The target is an AraC family transcriptional regulator from Balneolaceae.

Target sequence: MKRQPELPIDSAYETLESNLKTIDRVSEWAEFCNYTSSKKFSRLFRNRYGVRPIVIIKKLKLRIATALLMENDLSSFEIAREIGKRDEQALYHFFVQQTGNSPSFYRKKIREKCQAKKQEKKTTE

Starting minibinder sequence: SALRKFRSKLKLLSILLDVINDAEALKNLYNIIEDLHEKNPSLDPEEFRKMFAEIIKAYEEKMAAQ

Here is the predicted structure of the unmutated complex.
Amino acid sequence: MKRQPELPIDSAYETLESNLKTIDRVSEWAEFCNYTSSKKFSRLFRNRYGVRPIVIIKKLKLRIATALLMENDLSSFEIAREIGKRDEQALYHFFVQQTGNSPSFYRKKIREKCQAKKQEKKTTE
Amino acid sequence: SALRKFRSKLKLLSILLDVINDAEALKNLYNIIEDLHEKNPSLDPEEFRKMFAEIIKAYEEKMAAQ
Repeated sequence: MKRQPELPIDSAYETLESNLKTIDRVSEWAEFCNYTSSKKFSRLFRNRYGVRPIVIIKKLKLRIATALLMENDLSSFEIAREIGKRDEQALYHFFVQQTGNSPSFYRKKIREKCQAKKQEKKTTE
Repeated sequence: SALRKFRSKLKLLSILLDVINDAEALKNLYNIIEDLHEKNPSLDPEEFRKMFAEIIKAYEEKMAAQ
């Protein structure tokens, strides 16, 4: 067999972080770590960290998507792709499921905050 | 690089602190911190312990408030 050996479970988070656009399910994360059994991967992960792997996937994606919304440099579609979601609708459902609010709500909040900051600044460029 | 791996572990610890709700998960957190210390011997041990002690104290306060 030409299969690479299973990565130590302590390397799993770095693997997720480096492949966030592609990994959306625990089975995909396990595969990137060279586990043929996602159940074995999940057991080792829970034994090591005390939480289910899916919880880490969702929290990391939410943190990154939120940071990208705050930077306001990318479209909602581009943000969806950055966290491995198919399109803007998938990003919408993810945000509502995780936070109770839409990405548009957060963009509006950020825009309002930026307008307040701009009005407080006296310096011109 | 070793610095990138260290920063990734800190991000993971931050996430774990958000989601940990039981004593067994706390034991696993201590194991992770101990492993980070062993794998980063070039860091000043006292500064390393102080940095993670603040994180652990914040977690303990969170659990006591629940």

All structures and binding outcomes described here are computed predictions, with no experimental measurements behind them.

The first variant combines K5R and L12S in the binder's first helix, and its predicted engagement of the target wanes sharply. In the starting design, Lys5 rests against the target's Glu14, while Leu12 lies among the target's Tyr13, Tyr49 and Ile56. The variant cannot be placed reliably on the target. Putting a small polar serine in a hydrophobic patch seems more disruptive than exchanging one basic residue for another, but the two effects are not separated.

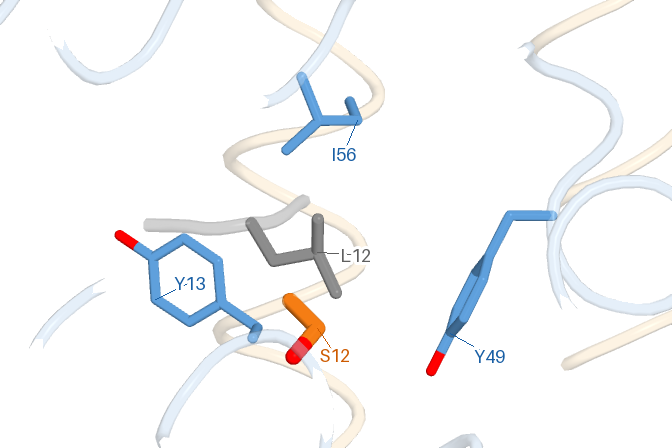
L12S beside Tyr13, Tyr49 and Ile56, with the old side chain in gray, the new one in orange and the target's residues in blue. Only one of the repeated predictions is pictured each time, with dashes for its possible hydrogen bonds; the text goes by what most predictions agree on, which may be fewer bonds.

The K5E variant of the binder keeps roughly the same predicted affinity. Where lysine lay against the target's Glu14, glutamate only grazes it. Since even a charge reversal next to an acidic residue makes little difference, this contact probably contributes little. The change is not carried forward.

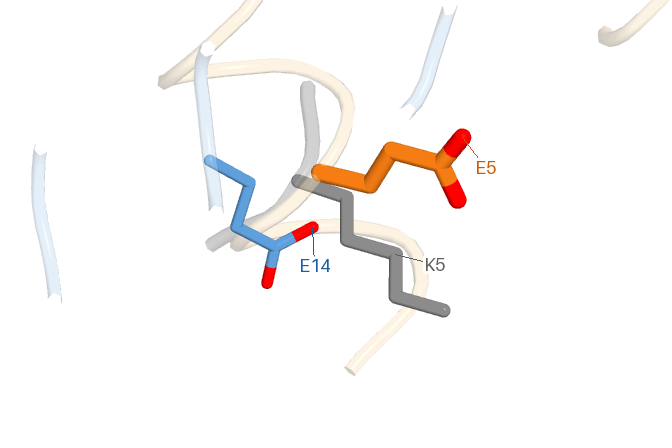
K5E beside the target's Glu14.

In comparison to the best design so far, still the starting sequence, the binder carrying S14G shows a loss of predicted affinity. Ser14, in the first helix, hydrogen-bonds to the target's Arg63 through both backbone and side chain. Glycine removes the hydroxyl and tends to destabilize helices. Either effect could explain the loss, though the variant's binding geometry is too uncertain to tell.

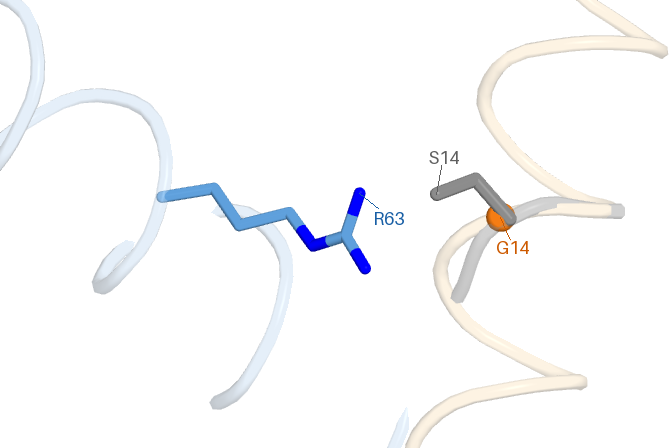
S14G with the target's Arg63.

If S8W and N28E are made together, the binder is expected to bind the target far worse. Ser8, in the first helix, fits against the target's Tyr13 and hydrogen-bonds to its Glu17, while Asn28, in the second, touches the target's Tyr49. No dependable complex emerges after the changes. Tryptophan may be too large for the serine's space, but the new charge at position 28 could also contribute.

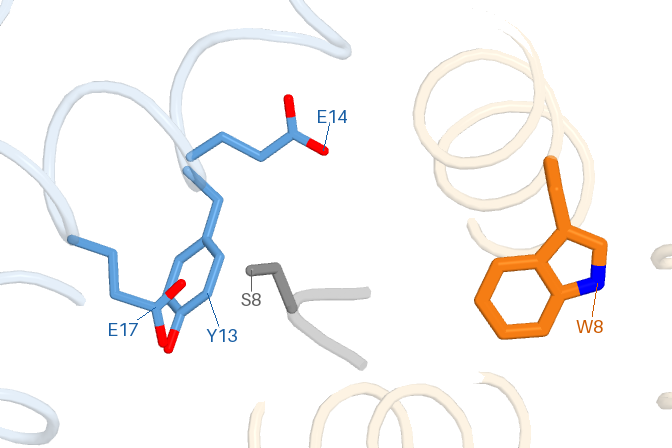
S8W near the target's Tyr13, Glu14 and Glu17, with the variant superimposed on the earlier design's pose.

Modelled engagement of the target by the L12Y variant weakens, and its bound position becomes uncertain. The binder's Leu12 offers a purely nonpolar surface to the target's Tyr13, Tyr49 and Ile56. Tyrosine is longer, flatter and tipped with a hydroxyl, so it probably fits this patch less well, despite having aromatic neighbours.

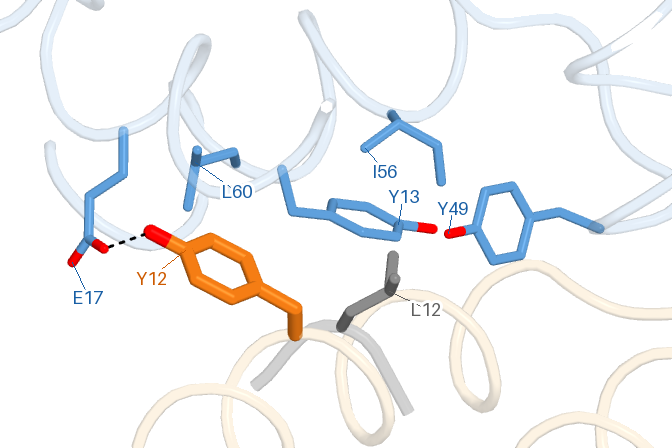
L12Y among the target's Tyr13, Glu17, Tyr49, Ile56 and Leu60.

The variant with L12I and I15W loses a great deal of predicted affinity. Ile15 sits one helical turn from Leu12, against the target's Tyr13, Lys59, Leu60 and Arg63, so both changes fall in the middle of the interface. The new contacts cannot be assigned with confidence. Hydrophobicity is preserved, which suggests a problem of shape: isoleucine branches closer to the backbone than leucine, and tryptophan adds considerable bulk.

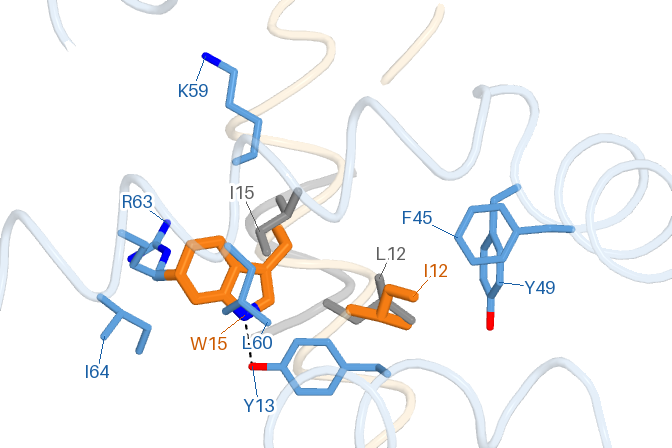
I15W and L12I with target residues including Tyr13, Tyr49, Lys59, Leu60 and Arg63.

Compared with the best design so far, the binder carrying K11P and D35M shows lower computed affinity. Lys11, in the first helix, lies along the target's Tyr13 and forms a salt bridge with its Glu17. Asp35, in the second, pairs with the target's Arg48 but is also near its like-charged Asp10. Neither replacement can form a salt bridge, and proline may distort the helix. Without a trustworthy model of the complex, these remain possible causes only.

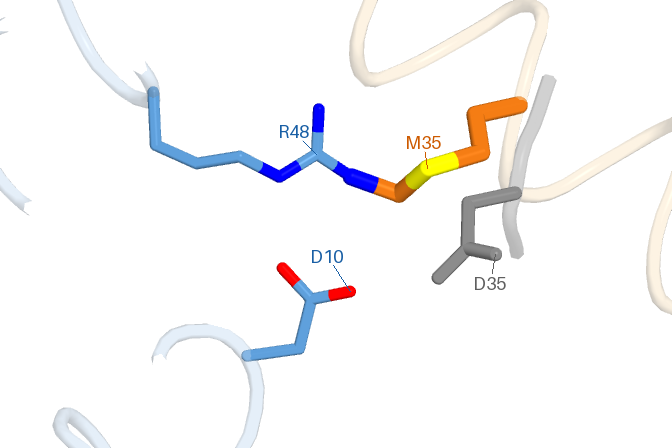
D35M with the target's Asp10 and Arg48.

If D18E is made, the binder is predicted to bind about equally well. Asp18, near the end of the first helix, forms a salt bridge with the target's Arg63, and glutamate preserves it. The flexible arginine can presumably accommodate an acid one methylene longer. With no clear gain, aspartate stays.

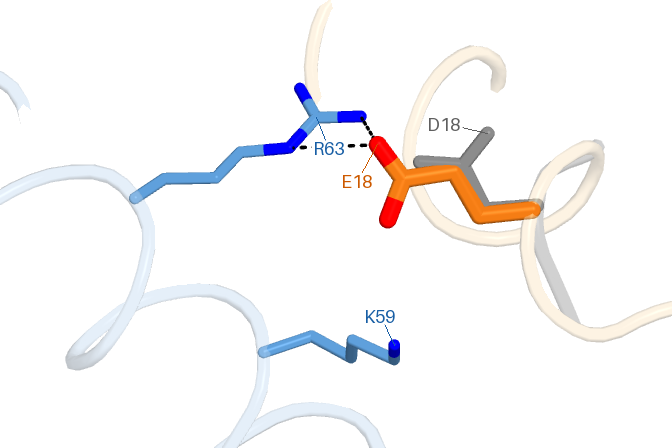
D18E beside the target's Lys59 and Arg63.

Predicted engagement of the target by the V19W variant falls steeply. Val19, at the end of the first helix, nestles against the target's Val51, Val55 and Lys59, whereas the tryptophan variant finds no well-defined placement. A likely reading is that this surface suits a compact hydrophobic group and that an indole ring holds the helix away.

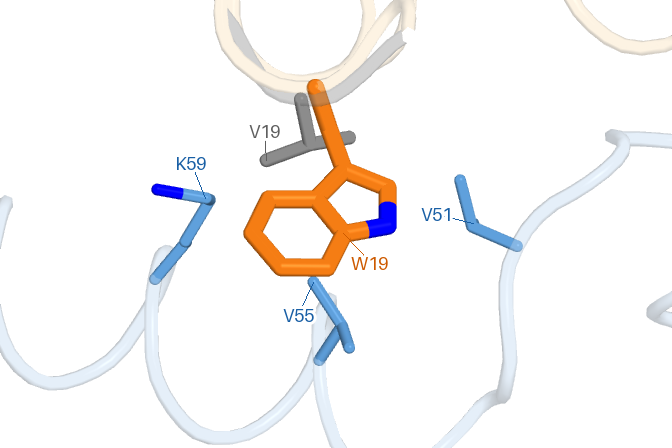
V19W with the target's Val51, Val55 and Lys59.

The variant pairing S14T with N28E loses predicted affinity, and how it sits on the target is unclear. Threonine retains a hydroxyl like the one Ser14 offers the target's Arg63, but its branched side chain is less suited to a helix. Glutamate brings a charge to where Asn28 meets the target's Tyr49. Both variants containing N28E so far fare poorly, yet neither isolates it.

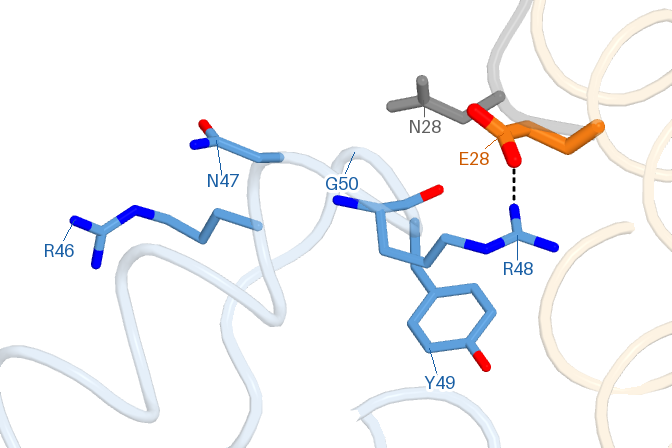
N28E alongside the target's Arg46, Asn47, Arg48, Tyr49 and Gly50.

Relative to the best design so far, the binder carrying A25I shows a drop in modelled affinity. Ala25, in the second helix, has no consistent contact with the target, and the variant gives no reliable bound structure, so contacts do not explain the result. The larger, branched side chain might crowd its surroundings or weaken the helix.

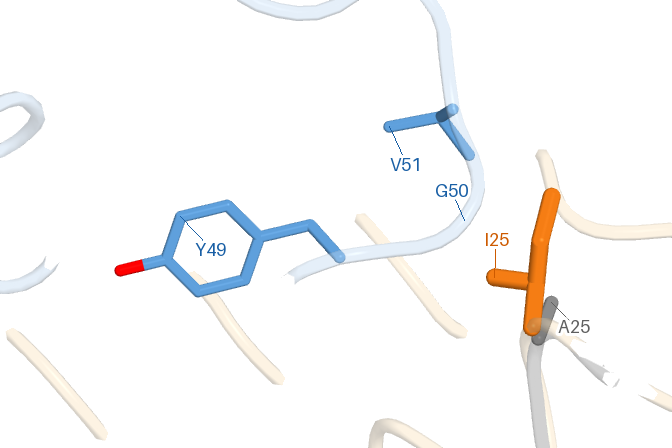
A25I near the target's Tyr49, Gly50 and Val51, with the variant superimposed on the earlier design's pose.

If L36F is made, the binder is expected to bind the target better. Neither leucine nor phenylalanine at this second-helix position touches the target consistently. Elsewhere, the binder's Ile20 takes over from Leu16 against the target's Val51, and its Asn28 ceases to lie against the target's Tyr49. The larger ring may adjust how the binder's helices fit together, and thereby the surface they present. L36F is carried forward in the new best design so far.

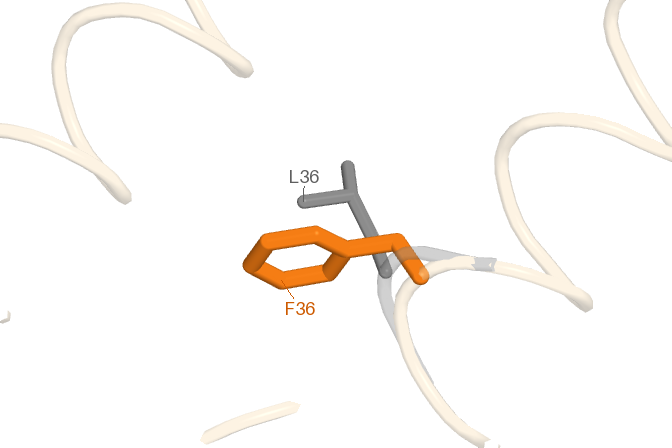
L36F, with no target residue near enough to be drawn.

With K11P and D18E added to that design, predicted engagement of the target declines greatly. Beforehand, Lys11 contacts the target's Tyr13 and Glu17, and Asp18 forms salt bridges with its Lys59 and Arg63. Afterwards, no binding mode is well supported. Proline, which removes a charge and a helical backbone hydrogen bond, is the likelier cause, since D18E alone was tolerated. That earlier result, however, came from a design without Phe36 or the bridge to Lys59.

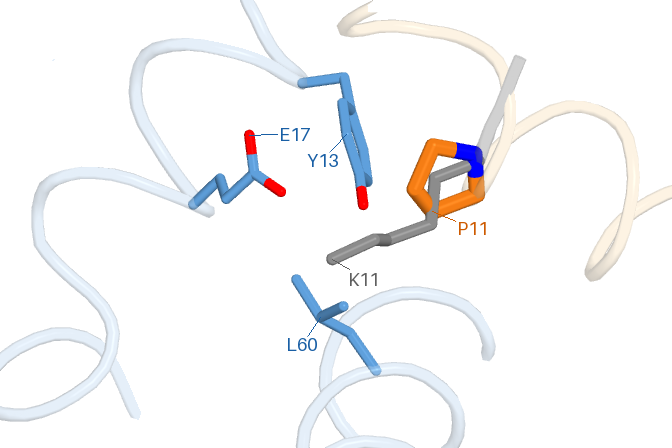
K11P with the target's Tyr13, Glu17 and Leu60.

The I15R variant of the binder suffers a large loss of computed affinity. Ile15 supplies a nonpolar surface to the target's Tyr13 and Leu60 and to its Lys59 and Arg63, whose long side chains have hydrocarbon stems. Arginine would put a bulky positive group beside these basic residues. Crowding and repulsion are both plausible, although the variant's own contacts remain unresolved.

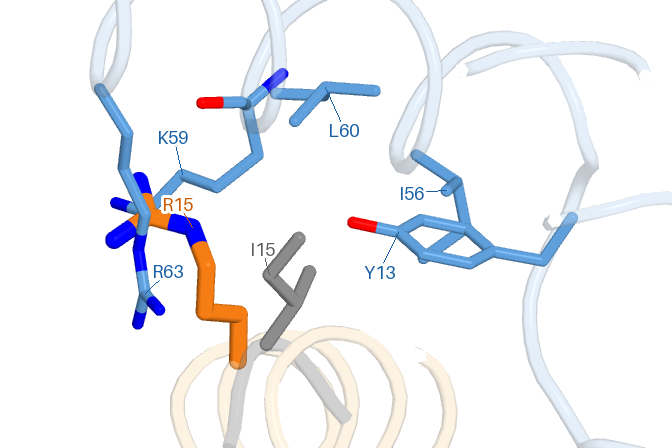
I15R among the target's Tyr13, Ile56, Lys59, Leu60 and Arg63, with the variant superimposed on the earlier design's pose.

In comparison to the best design so far, the binder carrying S8V shows reduced predicted affinity. Valine still touches the target's Tyr13 and also reaches its Glu14, but it cannot make the serine's hydrogen bond to Glu17. The binder's Lys5 also loses contact with Glu14. Position 8 appears to prefer a small polar residue, which would also fit the earlier variant containing S8W.

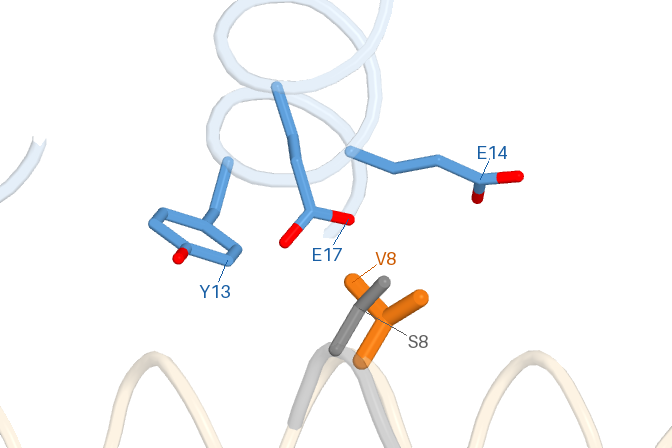
S8V beside the target's Tyr13, Glu14 and Glu17.

If K50E and E60R are made together, the binder is predicted to bind far better. Both reverse a charge in the third helix, and neither position has a persistent target contact before or after, so the interface offers no direct explanation. The new charge distribution might favor the binder's fold or its longer-range electrostatics. Their individual contributions are unknown, and both join L36F in the best design so far.

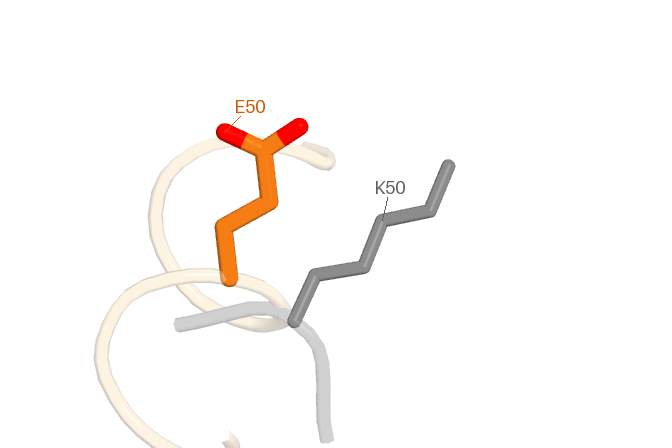
K50E, with the previous binder superimposed on the new pose and no target residue near enough to be drawn.

Modelled engagement of the target by the L43I variant diminishes greatly. Position 43 lies in the loop between the binder's second and third helices, and neither side chain maintains contact with the target. Contacts therefore leave the loss unexplained. Moving the side-chain branch may disturb the loop and the arrangement of the helices it connects.

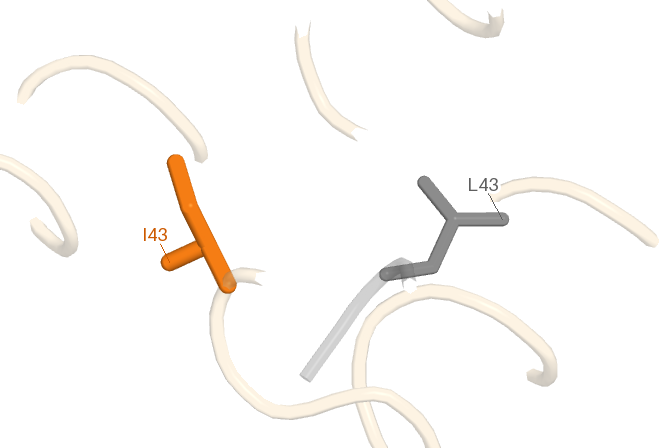
L43I, with the previous binder superimposed on the new pose and no target residue within drawing range.

The L16I variant of the binder loses much of its predicted affinity. Leu16, in the first helix, rests against the target's Tyr49, and isoleucine keeps that contact while adding Val51. Several interactions of the starting design also return: the binder's Lys9, Leu12 and Asp35 meet the target's Asp10 backbone, Ile56 and Arg48, respectively. However, the binder's Asp18 loses both its close fit and its salt bridge with the target's Lys59. That loss, or strain from isoleucine in the helix, may outweigh the added contacts.

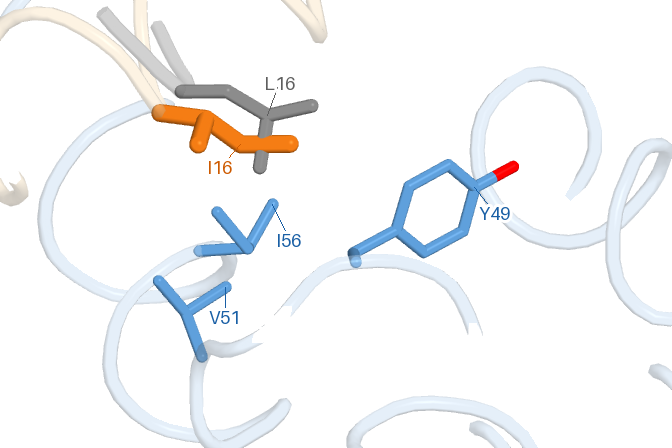
L16I with the target's Tyr49, Val51 and Ile56.

Against the best design so far, the binder carrying K11S and L16I shows a large loss of predicted affinity. Ser11 touches and hydrogen-bonds to the target's Tyr13 but gives up the lysine's salt bridge to Glu17, and the binder's Ser8 no longer lies against Tyr13. Ile16 again meets the target's Tyr49 and Val51, while the binder's Leu12 and Asp35 regain Ile56 and Arg48, and its Asp18 again parts from Lys59. Because L16I alone is so unfavorable, the effect of K11S cannot be judged.

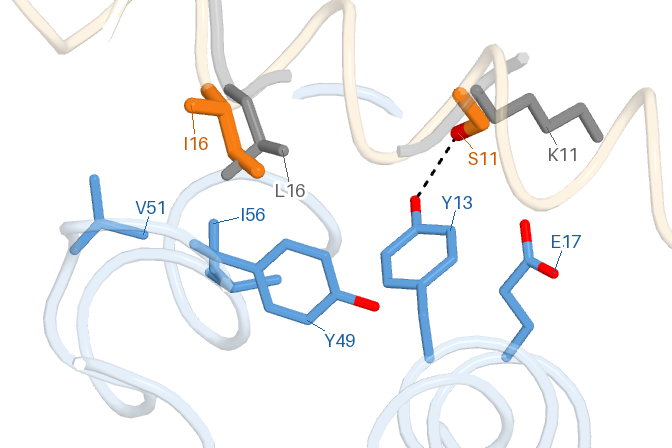
K11S and L16I with the target's Tyr13, Glu17, Tyr49, Val51 and Ile56.

The best design overall carries L36F, K50E and E60R. It is predicted to bind far better than the starting design, and its interface is modelled with confidence.

Final sequence: SALRKFRSKLKLLSILLDVINDAEALKNLYNIIEDFHEKNPSLDPEEFREMFAEIIKAYREKMAAQ

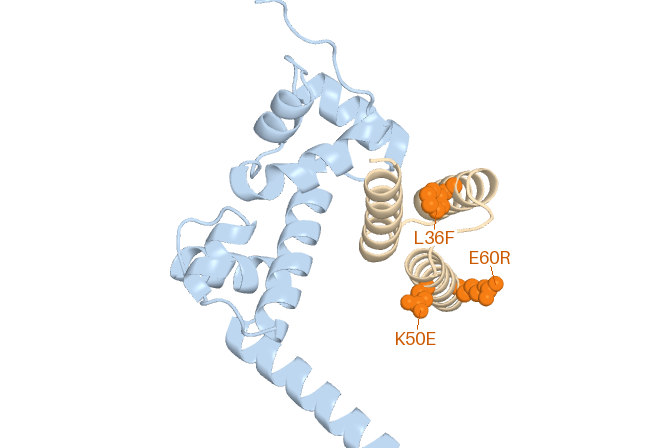
The whole final complex, with the target in pale blue, the binder in pale orange and the side chains introduced by L36F, K50E and E60R as orange spheres.

For this target, the predictions favor a binder whose first helix presents a stripe of moderately sized aliphatic side chains. Leu12 meets the target's Tyr13 and Tyr49, Ile15 its Tyr13, Lys59, Leu60 and Arg63, Leu16 its Tyr49, and Val19 its Val55 and Lys59. The binder's Ile20 and Ile32 extend this surface to the target's Val51 and Tyr49, respectively. Exact shape appears to matter, since even an isomer of leucine fares badly at position 16.

Around that stripe, the favored polar residues complement the target's charges. A small hydrogen-bonding residue at position 8 and a lysine at 11 face the target's Glu17. Serine at 14 engages its Arg63, and an acid at 18 pairs with its Lys59 and Arg63. The binder's Asn28 adds a hydrogen bond to the backbone of the target's Arg48, while position 5 seems tolerant of either charge.

The predictions argue against tyrosine at position 12, tryptophan at 19, arginine at 15, valine at 8 and glycine at 14. Evidence from combined changes also cautions against proline at 11 and tryptophan at 8 or 15. Away from the interface, they favor keeping Ala25 and Leu43 and adopting Phe36 and the Glu50 and Arg60 pair. Every predicted gain here comes from positions without lasting target contact, so the favored design preserves the side chains of the binding face and refines the scaffold behind them.